# Reading a Nanobody Interface on a GST N-Terminal Domain Protein

The most distinctive feature of this binding site is a proline on an exposed loop, followed by a methionine and a histidine. It offers a binder a compact, largely nonpolar knob with a polar neighbor. The target is a GST N-terminal domain-containing protein, and the binder is a nanobody. Nothing here was measured at the bench: the structures and the outcomes alike are computed.

Target sequence: MTTSQGKLKLWTAKNTFVNPSRLRLMMLEKGILDQYEEVYIDMIEKGDQKSWRHTKRNPWGETPSLELPDGSILSETTAIARYMDSMHEGRKFMGESVLEQALDQQWDQRIWHQALGPELELTYNPRWGEHCRKEALATAAMLDRHLSDGRKWVLDGEEPTFCDTTLCVAIYLGKFGPMHTDLALRFEYLDKYWQRWQGRDSFKRNYADGGELEELAYLKNVQ

Starting nanobody: QVQLVESGGGLVQAGGSLRLSCGASGTSVSKLVVGWYRQASGKQRELVASIYLDGTTLYADSVKGRFTISRDNAKNTVYLQMNSLKPEDTAVYYCKADLVLGLGFLFYWGQGTQVTVSS

Structure prediction before any mutation:
């Protein structure tokens, strides 16, 4: 059941990519990052992700993707997360009970489709930007109200769950991505939530301690 | 490897003009979202203007009507034309390029160029 014979390969990308970051935050929160061999893919236009060699291993060409013990590829971030959450002892990051798992998935999908998705659309289609910006800000307002009852995380536990990685990345993209939506700027409880993320070791390791811009500057020298 | 080199900064009298250039290498500037940012002493870096893949532009309210961002694909360069300069425009100006790839981006900063507006 262990990876003691050799680490499974995880094909991934730098922390400015949405799905690699969601998964890496979970892996860091669970303390399992070092049990996988991360293989970083050059995501530039001629990048390895769409190369003949990577496409043969993963026909969809997406990151992250996990090489399983039988040599086959497991793709889709949430599927990989579920596999990893099940394969390692300790806290279940995607929820302990059936209901918690369902609620985590509900919030993950809601945040993805109503905050993160609109931010990504702004990146490609700035002409449609006003609608997308309004949608992301409306979702931020709803999340702010949800967080206003004293809870620390979306599911009201002491620790984040997988949907919290999606919200973290959505806020990150809004602050540091090309469209500058800054979902937390106008919302008291969402801003406190963002500050709470920044105090966590997982966040610091994924995005660098107190130097979010400095870590981004490091990433500008893409190989 | 994407690299950015700013030029065109300097000392200018209030009311004057400067044109900043951000020369890109390693990829076509037509594939980049390029923004100009500035950082005055003791302040946070702030967005001044951006130009997107489709040519759409965005300006900070403080520079609207005075500054113009433009892109010259043949020279692989983005410009910031700064007119009617004020002492409060004094700052180090940086260009940032974002290479948008699927569900993420890569970004690059230039080293900065100083603009000083004397009264």
């Amino acid at each position: 059941m262990t990876t003691s014979q050799g680490k499974l390969k995880l094909w991934t990308a730098k922390n400015t990519f949405v799905n690699p970051s969601r998964l890496r935050l979970m892996m860091l929160e669970k303390g399992i990052l070092d049990q996988y061999e991360e293989v970083y893919i050059d995501m530039i236009e001629k990048g390895d992700q769409k190369s003949w060699r990577h496409t043969k291993r993963n026909p969809w060409g997406e990151t992250p993707s996990l090489e399983l013990p039988d040599g086959s590829i497991l793709s889709e971030t949430t599927a990989i997360a579920r596999y990893m959450d099940s394969m390692h002892e300790g806290r279940k990051f995607m929820g302990e009970s059936v209901l918690e798992q369902a609620l985590d998935q509900q919030w993950d999908q809601r945040i993805w489709h109503q905050a993160l998705g609109p931010e990504l659309e702004l990146t490609y289609n700035p002409r449609w930007g006003e609608h997308c910006r309004k949608e992301a800000l409306a979702t931020a307002a709803m999340l702010d109200r949800h967080l206003s009852d004293g809870r620390k995380w979306v599911l009201d536990g002491e620790e984040p769950t997988f949907c919290d990685t999606t919200l973290c990345v959505a806020i990150y993209l809004g602050k540091f991505g090309p469209m500058h939506t800054d979902l937390a700027l106008r919302f008291e409880y969402l801003d406190k939530y963002w500050q709470r993320w920044q105090g966590r070791d997982s966040f610091k390791r994924n995005y660098a301690d107190g130097g979010e811009l400095e870590e981004l500057a490091y990433l500008k020298n893409v190989q | 490897q994407v690299q950015l080199v700013e030029s065109g900064g300097g000392l200018v009298q209030a009311g004057g003009s400067l044109r900043l250039s951000c020369g890109a290498s390693g990829t076509s500037v037509s594939k980049l979202v390029v923004g100009w940012y500035r950082q005055a002493s003791g302040k946070q870096r702030e967005l001044v203007a951006s130009i997107y893949l489709d040519g759409t532009t965005l300006y900070a309210d403080s520079v609207k009507g005075r500054f113009t961002i433009s892109r010259d694909n043949a020279k692989n360069t983005v410009y910031l034309q700064m007119n009617s300069l004020k002492p409060e425009d004094t700052a180090v100006y940086y260009c940032k390029a974002d290479l948008v790839l699927g569900l993420g981006f890569l970004f690059y900063w230039g080293q900065g160029t100083q603009v000083t507006v004397s009264s």

Residues are numbered sequentially along each chain, not by an antibody scheme. The proline is the target's P178, with M179 and H180 beside it. In the starting model, the binder's V33, Y52, D98 and F105 all touch P178. The rest of CDR3 runs across the target, with L101 and L106 near F17 and I44, V100 against T123 and Y124, and L103 by W112 and L120. Each mutant below is compared with the parent, the best design so far.

## The tip of CDR3

The first mutant carries L99->F, near the tip of CDR3. The modelled interface neither improves nor deteriorates, so the parent stays. L99 packs against the target's I44, and F99 does the same. Both side chains are nonpolar, which probably explains why one stands in for the other. The binder's F105 also picks up a contact with the target's Y172, without visible benefit.

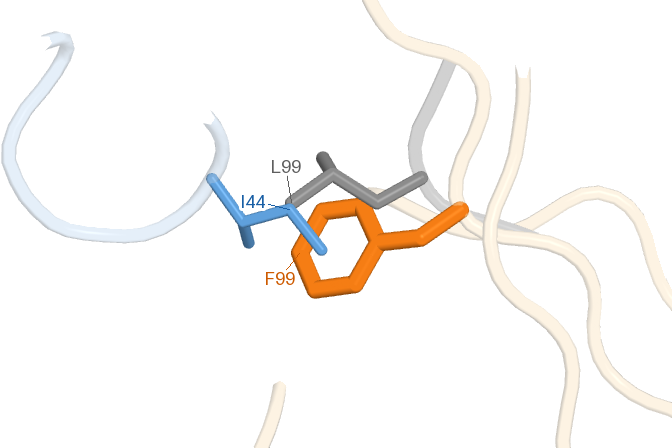
L99->F beside the target's I44, with the old side chain in gray, the new one in orange and the target's residues in blue. The close-ups each come from a single predicted structure, whose polar contacts are dashed; the text goes by what most predictions agree on, which may be fewer bonds.

The next mutant pairs D54->Q in CDR2 with L101->W at the tip. Again the modelled interface stays level, and neither replacement is kept. D54 rests on the target's P126, while Q54 makes only weak contact there and with Y124. L101 packs on F17, M43 and I44; W101 keeps I44, adds K50 and forms a backbone hydrogen bond to Y124. The binder also sits differently on the target, so the separate effects can't be read.

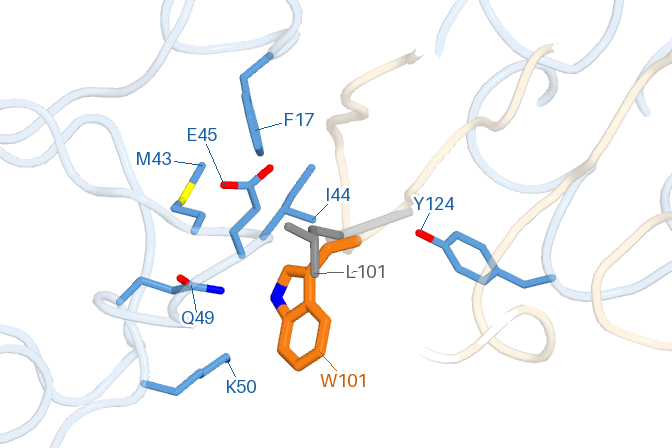
L101->W with the target's F17, M43, I44, E45, Q49, K50 and Y124.

L101->K puts a positive charge at the same tip position. The modelled interface holds steady, and the parent is unchanged. The lysine keeps the contact with the target's I44 but gives up F17 and M43. The binder shifts here too, and F105 reaches Y172. Lysine's long chain is partly nonpolar, which may be enough to keep it at home beside I44.

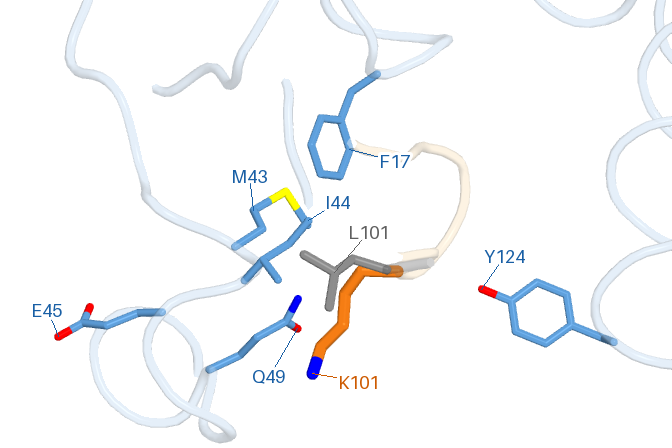
L101->K with the target's F17, M43, I44, E45, Q49 and Y124.

## Position 98, beside P178

D98->G strips the side chain from a CDR3 residue next to the proline loop. The modelled interface deteriorates, and the parent stays. D98 packs against the target's P178, whereas the model can't place G98 reliably. Glycine has no side chain to cover the proline, a likely part of the loss.

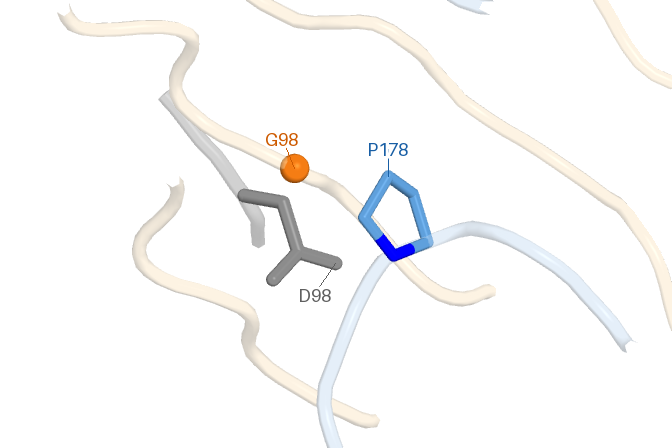
D98->G beside the target's P178.

D98->W goes the other way, to the largest side chain available. The modelled interface improves, and W98 is carried forward in the new parent. Where D98 touched only P178, W98 packs on G177, P178 and H180, and its side chain hydrogen-bonds to the backbone of F176. The broad aromatic surface probably suits this loop better than a small, charged group. Elsewhere, the binder's F107 gains contact with G211 and W109 with E215.

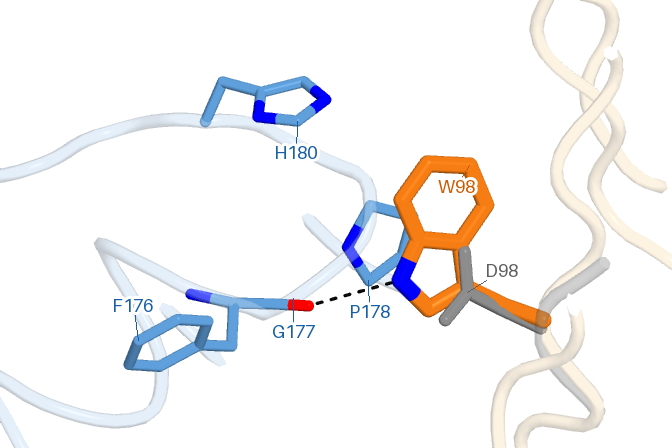
D98->W with the target's F176, G177, P178 and H180.

## Both flanks of CDR3

The next mutant joins G55->N in CDR2 to L106->Y on the later side of CDR3. The modelled interface is essentially unchanged, and both replacements are dropped. Position 55 has no steady target contact before or after. L106 packs on I44, while Y106 reaches K14, F17 and I44 and hydrogen-bonds through its side chain to the backbone of M43. Against that, T56 loses P126 and F107 loses G211, so the gains may simply be offset.

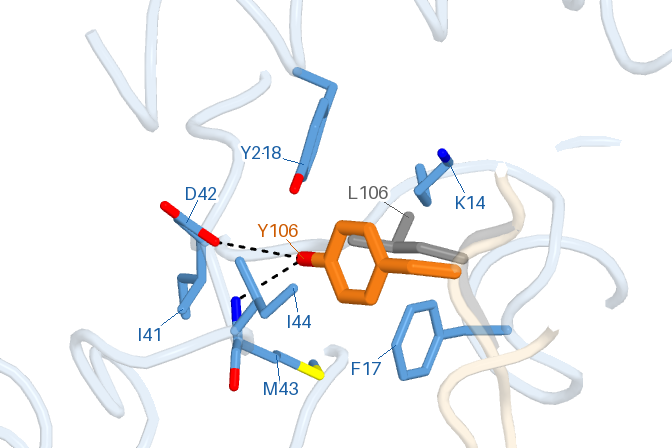
L106->Y with the target's K14, F17, I41, D42, M43, I44 and Y218.

K96->N and L103->M change both a charged and a buried-looking contact in one mutant. The modelled interface deteriorates sharply, and the parent stays. In the parent, K96 forms a salt bridge with the target's E215, while L103 shares a backbone-to-backbone hydrogen bond with V18 and packs on V18, W112 and L120. Neither new residue has a dependable position in the model. Asparagine is neutral and can't replace the salt bridge, a plausible contributor, but the pair doesn't show which replacement costs more.

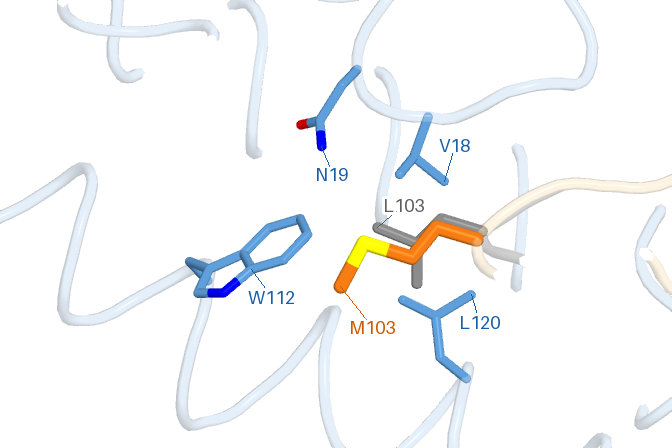
L103->M with the target's V18, N19, W112 and L120.

L101->R returns to the tip with another positive charge. The modelled interface comes out about even, so L101 remains. The leucine's packing on I44 gives way to faint contacts with the target's F17 and Y124. The binder's R45 also lets go of L219, and F107 of G211. These losses would suggest a penalty, yet none appears, and the contacts don't explain why.

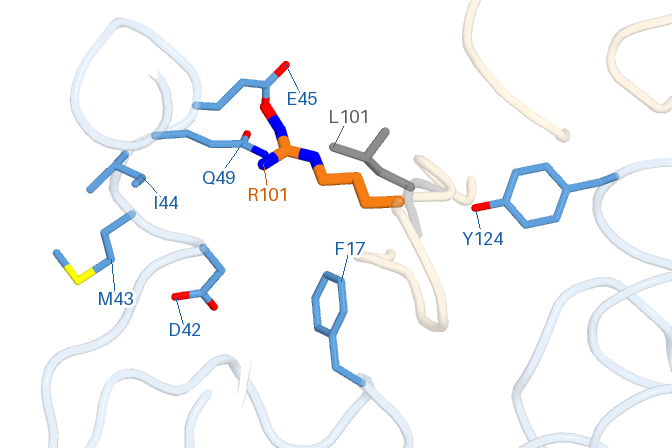
L101->R with the target's F17, D42, M43, I44, E45, Q49 and Y124.

## Where CDR2 meets CDR3

Y52->T and W98->E remove two aromatic side chains near the proline loop. The modelled interface deteriorates greatly, and the parent keeps both. Y52 packs on the target's P126, P178 and M179 and hydrogen-bonds to the backbone of P178; W98 covers G177, P178 and H180 and bonds to the backbone of F176. The model offers no trustworthy arrangement for T52 or E98. Losing so much aromatic surface at once is a likely cause, though the two losses can't be separated.

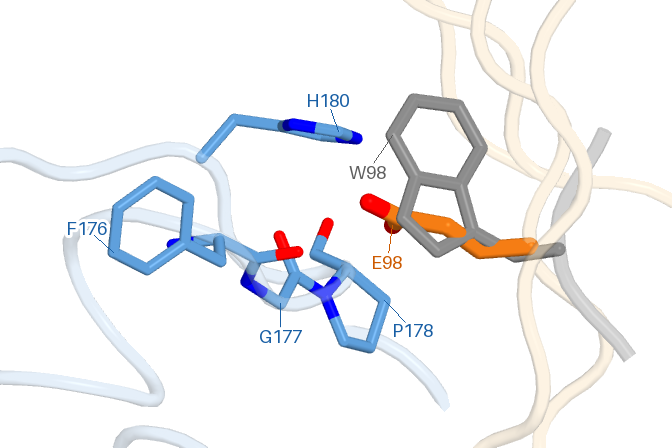
W98->E with the target's F176, G177, P178 and H180.

L99->G and F105->I come together in the following mutant. It too has a far poorer modelled interface, and neither replacement is kept. L99 touches I44, while F105 packs on T16, L173, F176 and G177 and makes a backbone hydrogen bond to T16. The positions of G99 and I105 are both uncertain. Isoleucine lacks the flat ring of phenylalanine, which may matter in a contact this wide, but the glycine could share the blame.

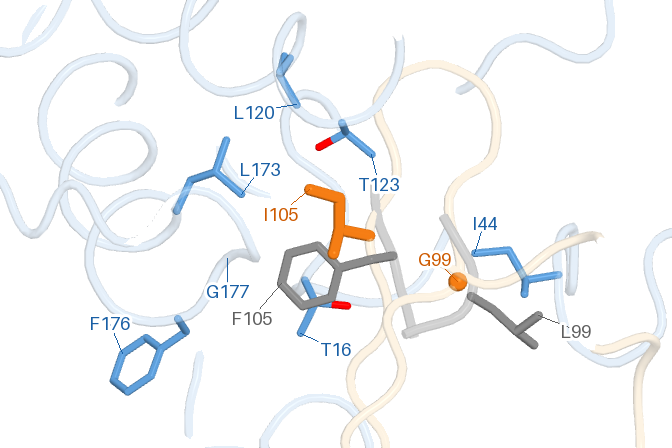
F105->I and L99->G with the target's T16, I44, L120, T123, L173, F176 and G177.

L101->F places an aromatic ring at the tip. No real change follows in the modelled interface, and the parent stands. F101 extends the contact from I44 to M43 and Q49 and adds a backbone hydrogen bond to Y124, while L106 reaches E45. In exchange, R45 loses L219 and F107 loses G211. The wider local contact seems to be balanced by losses elsewhere.

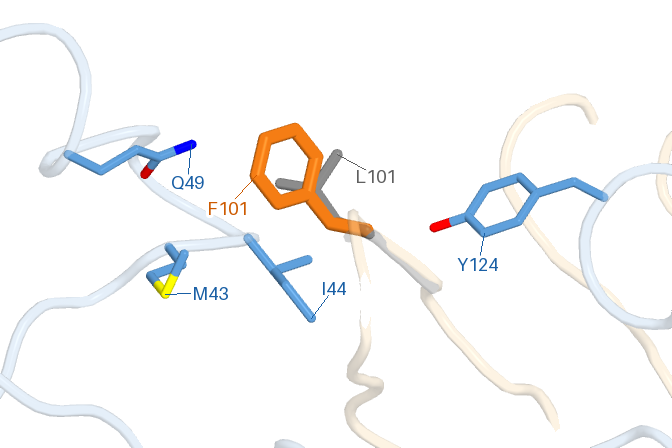
L101->F with the target's M43, I44, Q49 and Y124.

Y52->L and T56->E both fall in CDR2. The modelled interface improves, and both replacements join W98 in the new parent. The contacts hardly advertise this: L52 keeps only M179, giving up P126, P178 and the hydrogen bond, and E56 has just a weak contact with P126. Elsewhere, the binder's S50 gains a hydrogen bond to H180 and L106 gains F17, while F107 loses G211. The new hydrogen bond may help, but the gain can't be assigned to either replacement.

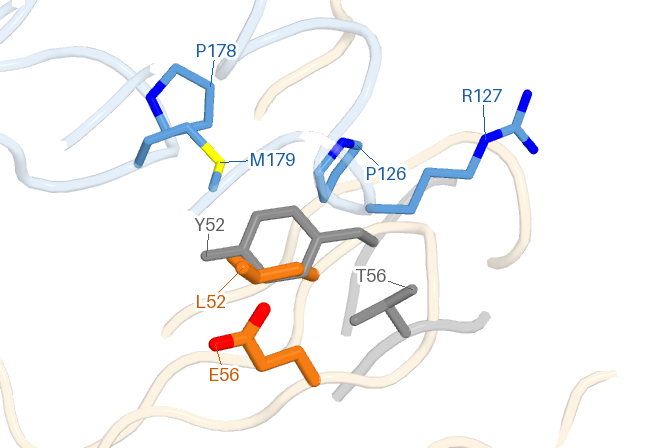
Y52->L and T56->E with the target's P126, R127, P178 and M179.

## The middle of CDR3

L101->Y tests a polar aromatic residue at the tip. The modelled interface is neither better nor worse, so leucine stays. Y101 packs on M43, I44 and Q49 and hydrogen-bonds to Q49, while L101 packs on F17 and M43. L106 trades F17 for E45, and F105 loses a backbone-to-backbone hydrogen bond with T16. What tyrosine adds at the tip is probably offset by that loss.

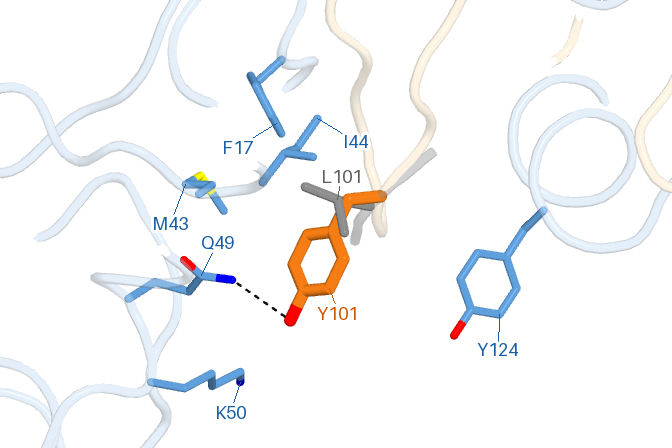
L101->Y with the target's F17, M43, I44, Q49, K50 and Y124.

L101->T and G102->N sit side by side. Their modelled interface deteriorates, and the parent is retained. T101 packs on I44 instead of F17 and M43. G102's backbone hydrogen bond to the target's Y124 is replaced by packing from N102. Next door, L103 loses V18, W112 and L120, perhaps the larger cost, though which replacement disturbs it is unclear.

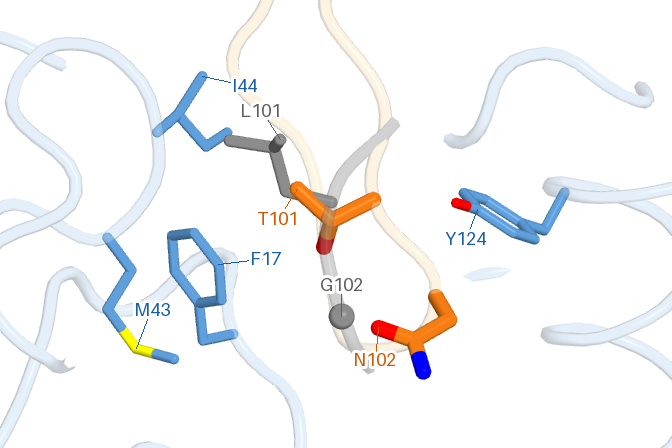
L101->T and G102->N with the target's F17, M43, I44 and Y124.

G102->S is combined with F105->P. The modelled interface deteriorates severely, and both are rejected. G102 gives a backbone hydrogen bond to Y124; F105 bonds to T16 through its backbone and packs on T16, L173 and G177. Neither S102 nor P105 settles into a credible position. Proline removes the aromatic ring, a probable source of trouble, but the serine can't be cleared.

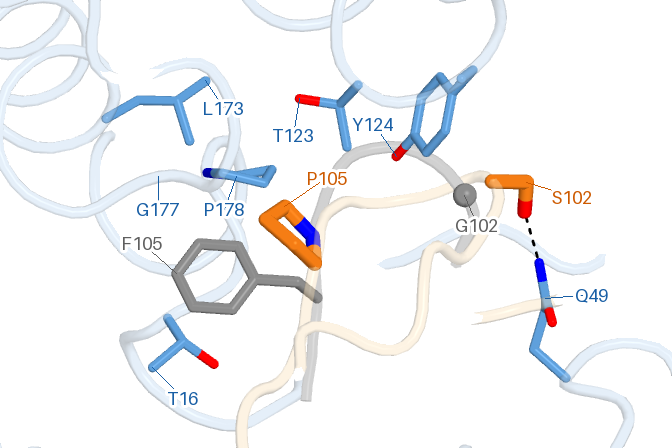
F105->P and G102->S with the target's T16, Q49, T123, Y124, L173, G177 and P178.

## From H180 to the helix at E212

S50->V swaps a small polar CDR2 residue for a nonpolar one. The modelled interface deteriorates, and S50 stays. The serine hydrogen-bonds to the target's H180; valine only packs against it, and F105's new contact with P178 doesn't make up the difference. Valine's side chain can't hydrogen-bond, which is the likeliest reason for the drop.

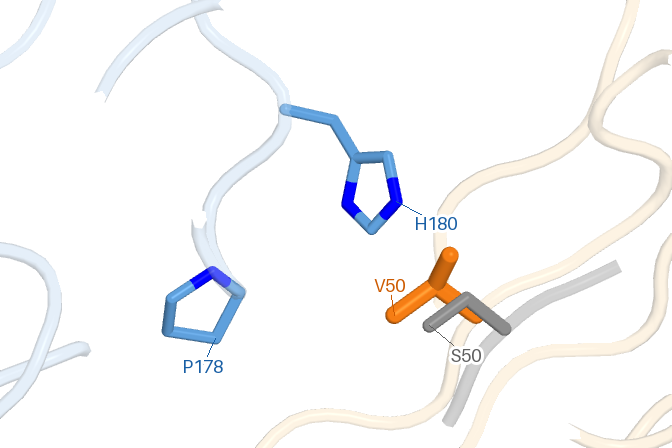
S50->V with the target's P178 and H180.

V100->P and F107->Y change two CDR3 positions. The modelled interface improves, and both replacements are carried forward. P100 keeps V100's packing on T123 and Y124. Y107 keeps F107's contacts with T16 and E212 and adds hydrogen bonds to both the side chain and the backbone of E212. F105 gains P178, while L103 loses its packing on V18. Tyrosine's added polar group probably contributes, but proline's share is unknown.

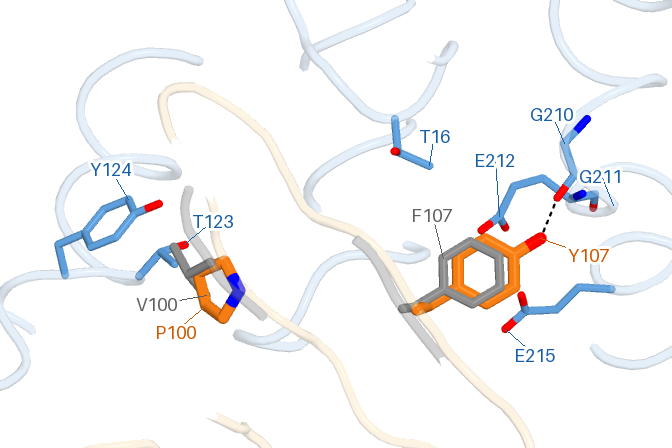
F107->Y and V100->P with the target's T16, T123, Y124, G210, G211, E212 and E215.

This last mutant is the best design overall. It carries Y52->L, T56->E, D98->W, V100->P and F107->Y, and its modelled interface is far better than the starting one.

Final nanobody: QVQLVESGGGLVQAGGSLRLSCGASGTSVSKLVVGWYRQASGKQRELVASILLDGETLYADSVKGRFTISRDNAKNTVYLQMNSLKPEDTAVYYCKAWLPLGLGFLYYWGQGTQVTVSS

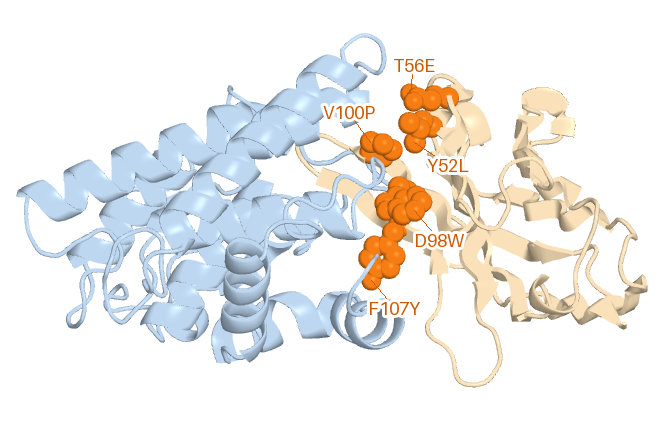
The whole final complex, with the target in pale blue, the binder in pale orange and the side chains that differ from the start as orange spheres.

## What this target wants from a binder

The predictions favor a large aromatic side chain at position 98, laid over the target's G177, P178 and H180. Tryptophan improves on aspartate there, while glycine is worse; glutamate fails only in company with Y52->T. Position 50 favors a small polar residue that can hydrogen-bond to H180.

Phenylalanine looks like the safe choice at 105, beside T16, L173 and G177, since isoleucine and proline both appear in badly failing pairs. The evidence for K96 facing E215, L103 near L120 and G102 beside Y124 is similarly indirect, but keeping all three is the cautious course. At 107, tyrosine suits E212 well, and proline is acceptable at 100, though the two were only tried together. Leucine at 52 and glutamate at 56 likewise succeed as a pair.

The tip is more forgiving. Position 101 accepts lysine, arginine, phenylalanine and tyrosine with no predicted gain, and 99 accepts phenylalanine, so extra contacts there are poor guides to improvement. What the predictions advise against is stripping side chains away from the proline loop, giving up the hydrogen bond to H180, or disturbing several CDR3 anchors at once.